Side-chain replacements in a nanobody against an ArsR family regulator

This site asks a binder to cover greasy leucine and valine side chains while accommodating the acids, bases and amides around them, since burying a polar group without a partner is costly. The surface, mostly helical with a short strand and some loops, belongs to an ArsR family transcriptional regulatory protein from Gloeobacterales.

Target sequence: MDVQSDYEQRARAFMALSDPTRLQIVELLGSGGESSTSEVAERLGISLPLACHHTKLLVDVGLINKRKEGQTKYVSLNQGLLNALLASLSGRAAR

Starting nanobody: QVQLVESGGGLVQAGGSLRLSCAASRRTGSIFAVAWFRQAPGKEREFVAKIHPAFDYTTYGDSVKGRFTISRDKGKNTVYLQMDSLKPEDTAVYYCAAALRNPIYDRPEDFDYWGQGTQVTVSS

Co-folded model of the target and the binder:
């Protein structure tokens, strides 16, 4: 996989974070752990469709993991990938 | 139109090691993830390991964690699977797969492109 593709994927991930609601979702999952999408909607005071929309954008870039149990969908923060994304800015010497 | 070619399969004794390679074609689009799957006779394809190349972020199936290592070579558009401490139950056809979008559940249907497979046989 080439260097241009790497930057495109990182840029997509940062773009997914560039929204106040999605930052709140990341903070909520980081401090509170795995939650249903209904719980995310309730705690943020937004509609379930809007919560699903925002979580989908974070799932699409891998920042949120999604798990299905029965008819309930659960989301959790992918802390490892978030840390790797942030580390890509902080001191990786040019190679 | 990503083309994937696996190599490095073969016969090895239990306890031995083997390294598989997956070369991607130059005509690849932006690849989100590359994974190895394996299929033993009469079984479904099983997730083995995945790498997200942009972040060097890796995940592993429980049966191979600690024994297998997935990595990539930026210069060659190649992903590797180093397989150590091989067991007879690791015998399978190993497939390289690529996803253009997050493969949410790491299932075969979440991957867009597949190689033809390479046989790994571990004898006791």
């Amino acid at each position: 996989m080439d260097v241009q593709s790497d930057y495109e994927q990182r840029a997509r991930a940062f773009m997914a974070l560039s929204d106040p609601t999605r930052l709140q979702i990341v903070e909520l999952l980081g401090s509170g752990g795995e939650s249903s999408t209904s719980e995310v909607a309730e705690r943020l005071g937004i509609s379930l469709p809007l919560a699903c929309h925002h979580t989908k954008l974070l799932v699409d870039v891998g920042l949120i993991n999604k798990r299905k149990e029965g008819q309930t969908k659960y989301v959790s923060l992918n802390q490892g990938l978030l840390n790797a994304l942030l580390a890509s800015l902080s001191g990786r010497a040019a190679r | 139109q990503v083309q994937l070619v696996e190599s490095g399969g073969g016969l090895v004794q239990a306890g031995g090691s083997l390294r598989l390679s997956c070369a991607a074609s130059r005509r690849t689009g932006s690849i989100f993830a590359v994974a190895w799957f394996r299929q033993a006779p009469g079984k479904e394809r099983e997730f083995v390991a995945k790498i997200h190349p942009a972040f060097d972020y890796t995940t592993y199936g429980d049966s191979v964690k600690g024994r297998f290592t997935i990595s990539r070579d930026k210069g060659k558009n190649t992903v590797y699977l180093q397989m150590d401490s091989l067991k007879p139950e690791d015998t399978a056809v190993y497939y390289c797969a690529a996803a253009l979008r997050n493969p949410i559940y790491d299932r075969p249907e979440d991957f867009d492109y597949w190689g033809q497979g390479t046989q790994v046989t571990v004898s006791s």

All structures and outcomes here come from a structural model, so they are plausible predictions that no experiment has verified. Numbering is sequential along each chain and follows no antibody scheme. Each round makes replacements in the parent, the best design so far. Target residues are labelled as such, and all others belong to the nanobody.

Round 1. F55N changes a CDR2 ring resting on target R10, L81 and L85, and Y105L changes a CDR3 ring grazing target K66, R67 and K68. The variant ranks far lower, and the model cannot place it reliably. Polar asparagine probably suits the leucines poorly, although the loss of the tyrosine may also matter.

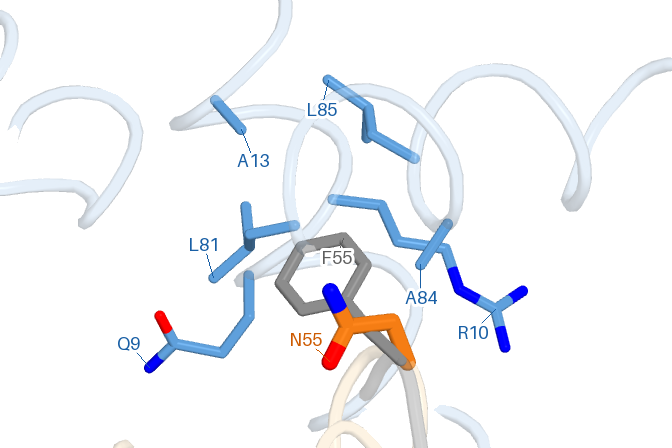
F55N laid onto the parent's pose near target R10, L81 and L85, with the old side chain gray, the new one orange and target residues blue. In every panel, a dashed line is a polar contact in that particular model; the text counts only contacts that most of the models share.

Round 2. R27T in CDR1 and F111Y in CDR3 alter residues with no lasting target contact. Predicted binding is improved, and this becomes the parent. T27 only brushes target M1, while Y111 stays off the interface. Elsewhere, the I31 backbone gains a hydrogen bond to target Q9, and K74 no longer sits near the like-charged target R10, though V34 and N77 lose contacts. The benefit may be indirect and cannot be assigned to either replacement.

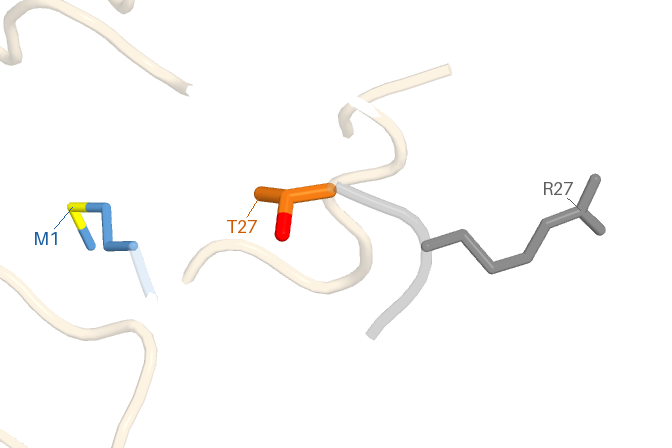
R27T beside target M1.

Round 3. F55M replaces the ring now against target R10, A13, L81 and L85, and Y105W enlarges the one now lying on target K66 to K68. Predicted binding is essentially unchanged, so the parent stays. M55 covers target L81, A84 and L85, and W105 keeps the tyrosine's partners. Methionine seems a workable hydrophobic substitute, though opposing effects could be cancelling.

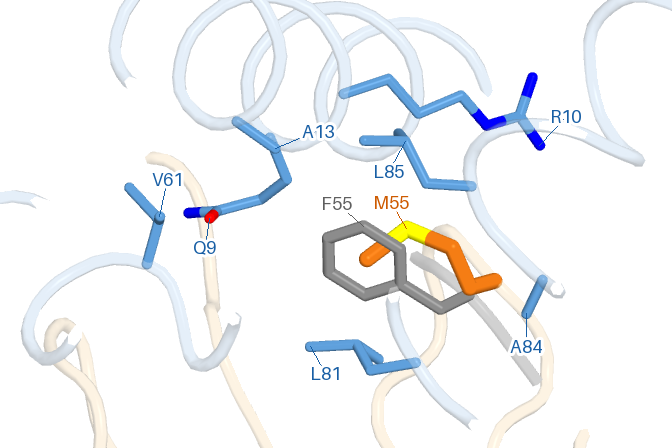
F55M with target R10, A13, L81, A84 and L85.

Round 4. S30Y replaces a CDR1 serine that hydrogen-bonds to target S5 and touches target Q9, while Y105W again changes the ring on target K66 to K68. The pair comes out behind in the prediction. Y30 lies on target E8 and Q9, and W105 finds no new partner. The added packing may not repay the lost hydrogen bond.

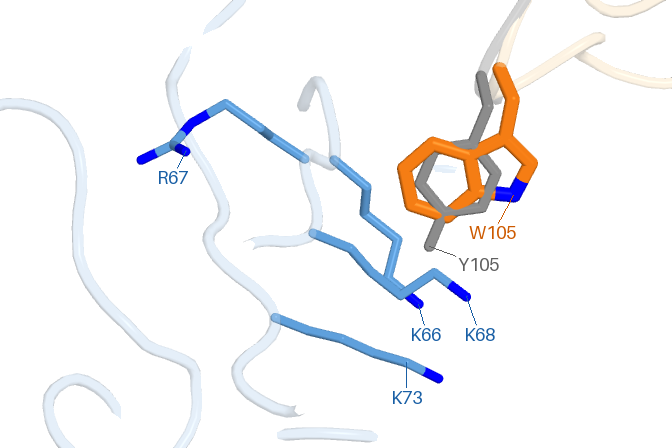
Y105W beside target K66, R67 and K68.

Round 5. S30Y, at the serine bonded to target S5, is paired with A54G in CDR2, where alanine touches target D6 and Q9 and bonds through its backbone to target R10. The modelled interface deteriorates. Y30 spreads over target E8, Q9 and R12 without a hydrogen bond. The G54 and F32 backbones gain bonds to target Q9, but I31 loses its own. On this parent, the gains apparently fail to cover the losses.

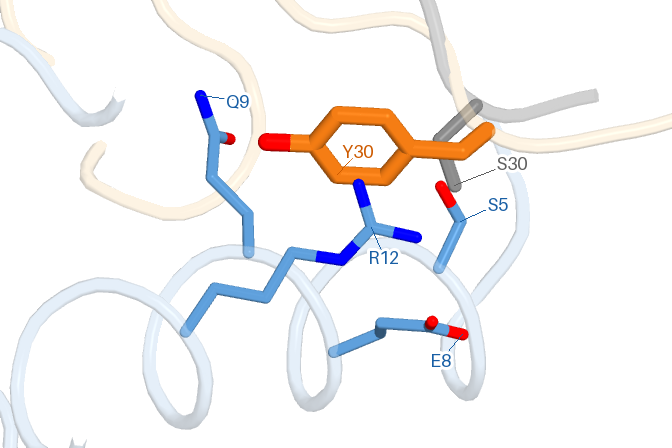
S30Y with target S5, E8, Q9 and R12.

Round 6. A54G removes the methyl group against target D6 and Q9, and F55M replaces the ring on target R10, A13, L81 and L85. This variant ranks lower. The G54 and F32 backbones again bond to target Q9, and M55 touches target Q9, R10, L81 and L85. Lost packing on target D6 and A13, or a more flexible loop, might outweigh the new bonds here.

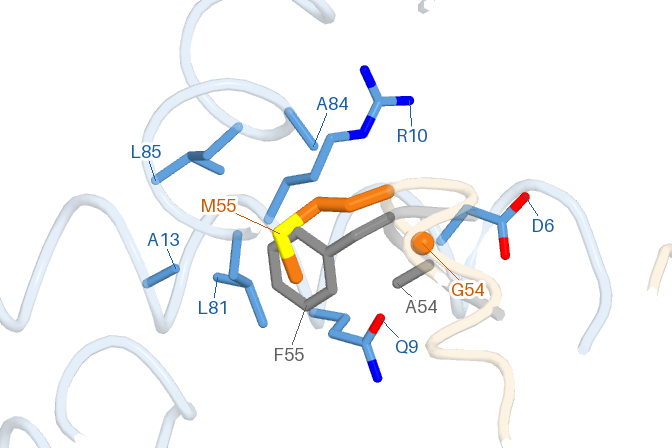
F55M and A54G near target D6, Q9, R10, L81 and L85.

Round 7. D56S changes a CDR2 aspartate that grazes target A94, and I104R changes a CDR3 isoleucine resting on target V59 and K66. Predicted binding is reduced. S56 holds no contact, while R104 gives up the packing and brings a positive charge close to target K66. Repulsion is a likely cause, though the serine's share is unknown.

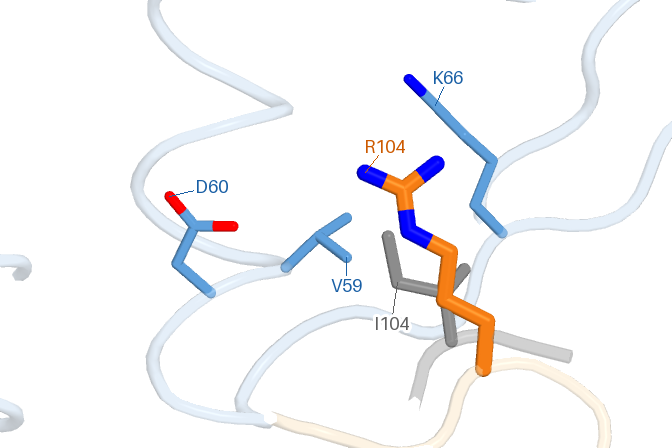
I104R with target V59, D60 and K66.

Round 8. H52I replaces a CDR2 histidine against target L81, and F55M again replaces the ring on target R10, A13, L81 and L85. The design comes out ahead in the prediction and becomes the parent. I52 only skims target Q9 and L81, M55 keeps all the ring's partners except A13, and F32 settles against target Q9. Removing a polar ring from beside a leucine may help. F55M brought no gain in its earlier pairings, which points toward I52 or the combination without isolating either.

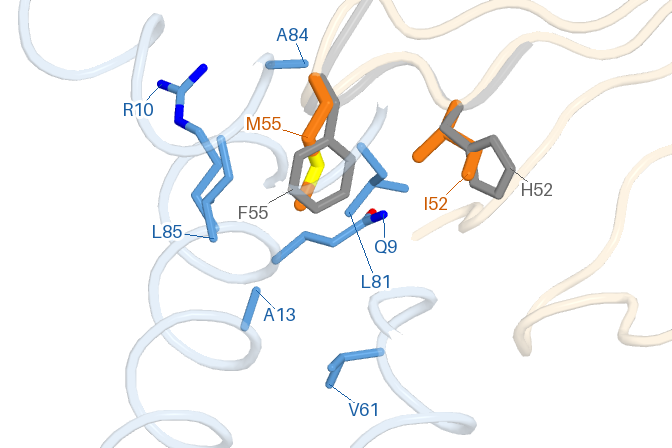
F55M and H52I near target Q9, R10, L81 and L85.

Round 9. M55W enlarges the residue on target R10, L81 and L85, and Y105D puts an acid where tyrosine now only brushes target K66 to K68. The modelled interface deteriorates sharply. W55 reaches further, to target Q9, A13 and A84, but F32 loses its packing on target Q9. D105 skims target K66 and forms no salt bridge. The bulky indole may crowd the site, or CDR3 may need an aromatic ring at 105.

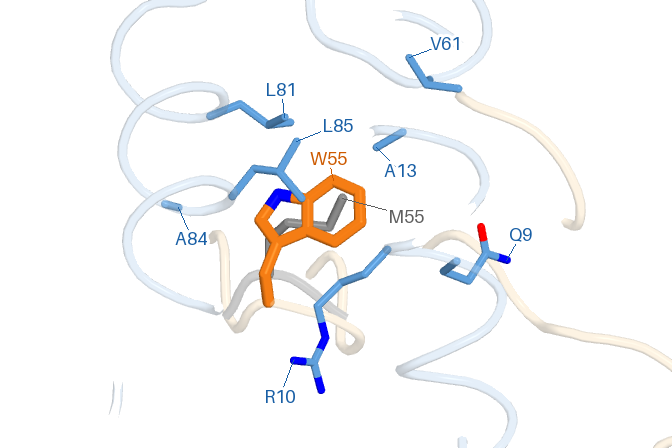
M55W with target Q9, R10, A13, L81, A84 and L85.

Round 10. S30R replaces the serine bonded to target S5, and D56P replaces an aspartate that, in this parent, forms a salt bridge with target R95. The ranking hardly moves, and the parent is kept. R30 pairs with target E8 but also approaches the positive target R12, while P56 grazes target A84, A94 and R95. One salt bridge is traded for another, plausibly with little net effect.

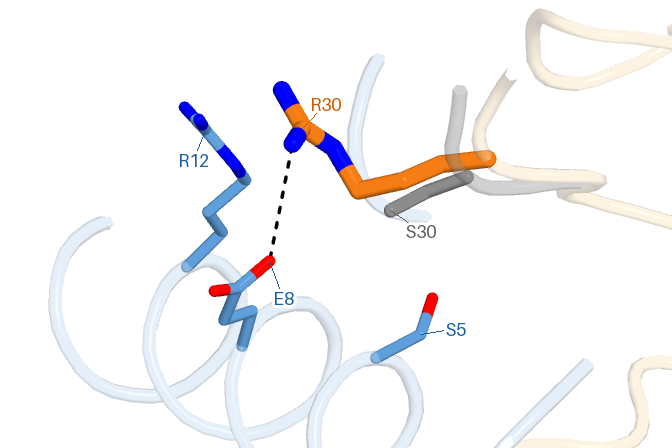
R30 from the S30R replacement, with target S5, E8 and R12.

Round 11. P53T changes a CDR2 proline resting on target M1, and Y105W changes the tyrosine skimming target K66 to K68. The variant falls behind in the prediction. W105 sits more firmly on that strand, but T53 makes only glancing contact with target M1 and D6. Neighboring A54 loses its packing on target Q9 and its backbone bond to target R10, suggesting that proline holds the loop in shape.

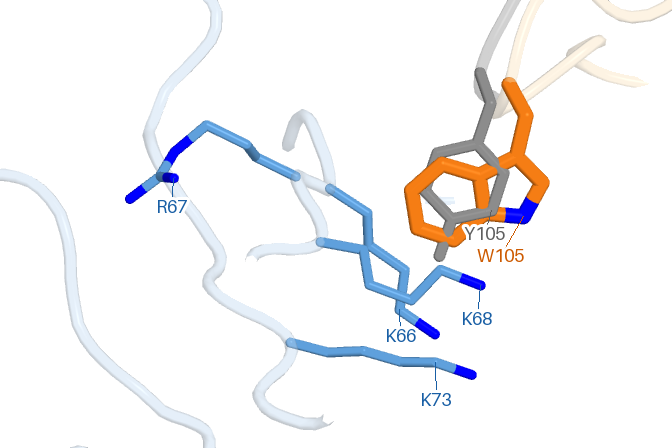
Y105W against target K66, R67 and K68.

Round 12. T58I alters a CDR2 residue with no regular target contact, and I104G removes the side chain on target V59 and K66. Predicted binding holds level, and neither replacement is kept. I58 stays clear of the target and G104 brushes target N65, while Y57 gains packing on target N78 and A84, and N102 on target G62. These gains may offset the loss. Set beside round 7, this suggests that losing the isoleucine is easier to tolerate than adding a positive charge.

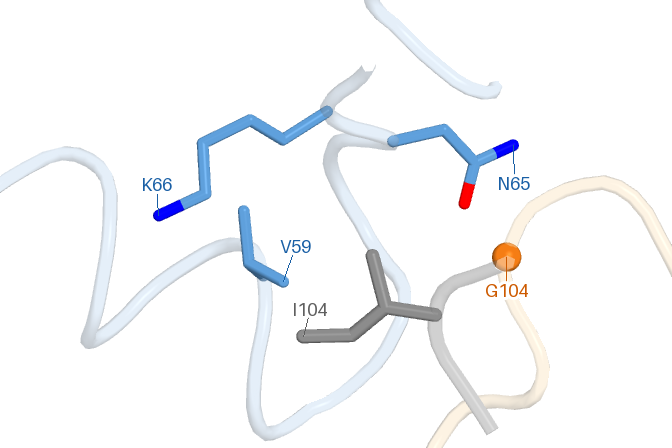
I104G near target V59, N65 and K66.

Round 13. S30Y and A54G return on the parent carrying I52 and M55, replacing the serine bonded to target S5 and the alanine against target D6, Q9 and R10. The modelled interface improves, making this the new parent. Y30 covers target E8, Q9 and R12 and now hydrogen-bonds to Q9 as well. The G54 and F32 backbones also bond to target Q9, M55 packs against it, and I52 closes on target L81. The same pair ranked lower in round 5, so its value depends on positions 52 and 55, perhaps because they let both loops settle around that glutamine.

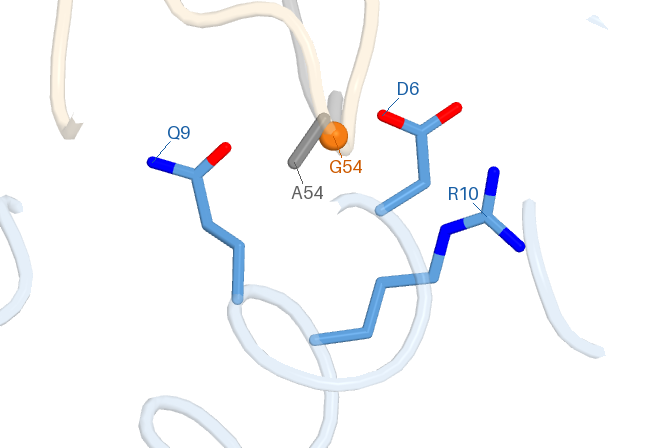
A54G with target D6, Q9 and R10.

Round 14. G54R adds a long side chain where the backbone bonds to target Q9 and R10, and N102G removes a CDR3 amide bonded to the backbone of target V59. Predicted binding is greatly reduced, and no dependable pose emerges. Arginine probably lacks room against the helix and may repel target R10, but the loss of the CDR3 bond could also be responsible.

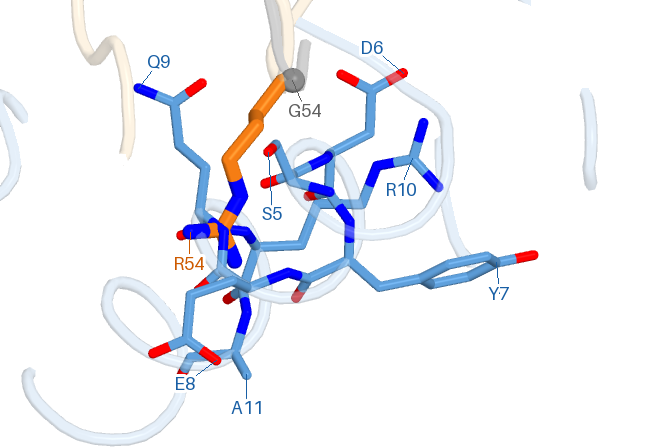
G54R laid onto the parent's pose, near target D6, Q9 and R10.

Round 15. F32R changes a CDR1 residue that rests on target V61 and bonds through its backbone to target Q9. Y105F removes the hydroxyl from the ring grazing target K66 to K68. The design ranks much lower, with its placement too uncertain to read contacts from. Exchanging a ring for a charge beside a valine is the more drastic change and the likelier cause, though it is not tested alone.

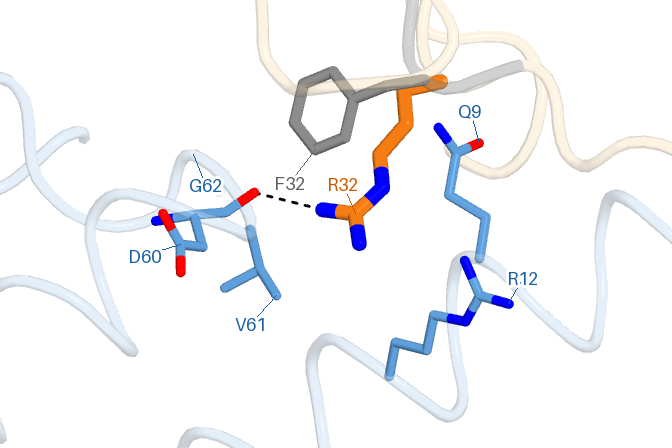
F32R with target Q9, R12, D60 and V61.

Round 16. F32V shrinks the side chain on target V61, and G54K adds lysine at the glycine bonded to target Q9 and R10. The pair finishes far behind in the prediction, without a trustworthy pose. Valine may be too short to do the ring's job, and lysine probably meets the same crowding and repulsion as arginine at 54.

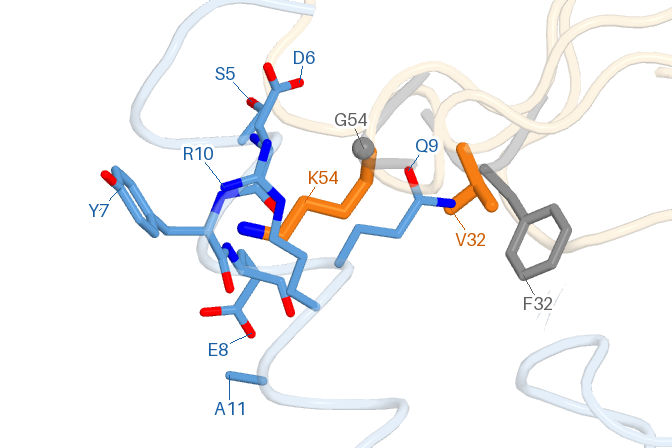
G54K and F32V laid onto the parent's pose, near target D6, Q9 and R10.

The best design is the one from round 13, which carries R27T, S30Y, H52I, A54G, F55M and F111Y. It ranks far higher than the start, and its interface is predicted with confidence.

Final nanobody: QVQLVESGGGLVQAGGSLRLSCAASRTTGYIFAVAWFRQAPGKEREFVAKIIPGMDYTTYGDSVKGRFTISRDKGKNTVYLQMDSLKPEDTAVYYCAAALRNPIYDRPEDYDYWGQGTQVTVSS

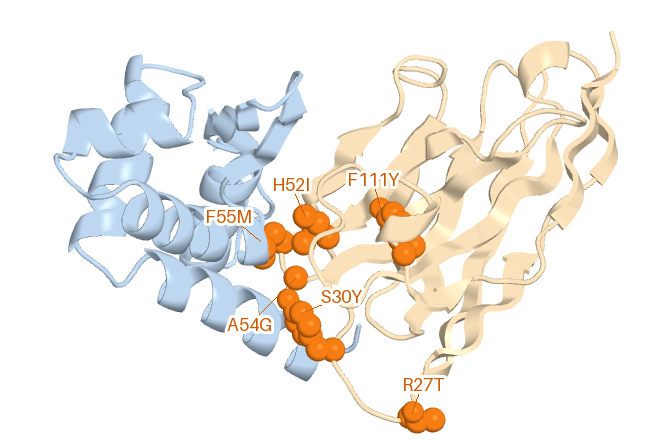
The final complex, with the target pale blue, the nanobody pale orange and the side chains that differ from the start as orange spheres.

The predictions favor a binder that surrounds target Q9 with hydrogen bonds, from tyrosine at 30 and the backbones at 32 and 54, while covering target L81, A84 and L85 with hydrophobic side chains. Isoleucine at 52 and methionine at 55 supply that cover, and Y30 with G54 is favored only in their company. The favored design also retains F32 on target V61, P53 on target M1, Y57 at target N78 and L81, the framework salt bridge from R72 to target D6, and the N102 bond to the backbone of target V59. The roles of Y57 and R72 rest on their contacts alone.

The predictions argue against long positive side chains at 54 or 104, loss of the ring at 32 or the proline at 53, and asparagine or tryptophan at 55. No variant that replaces Y105 comes out ahead. Because every replacement comes with a partner, these preferences are best read as applying to combinations.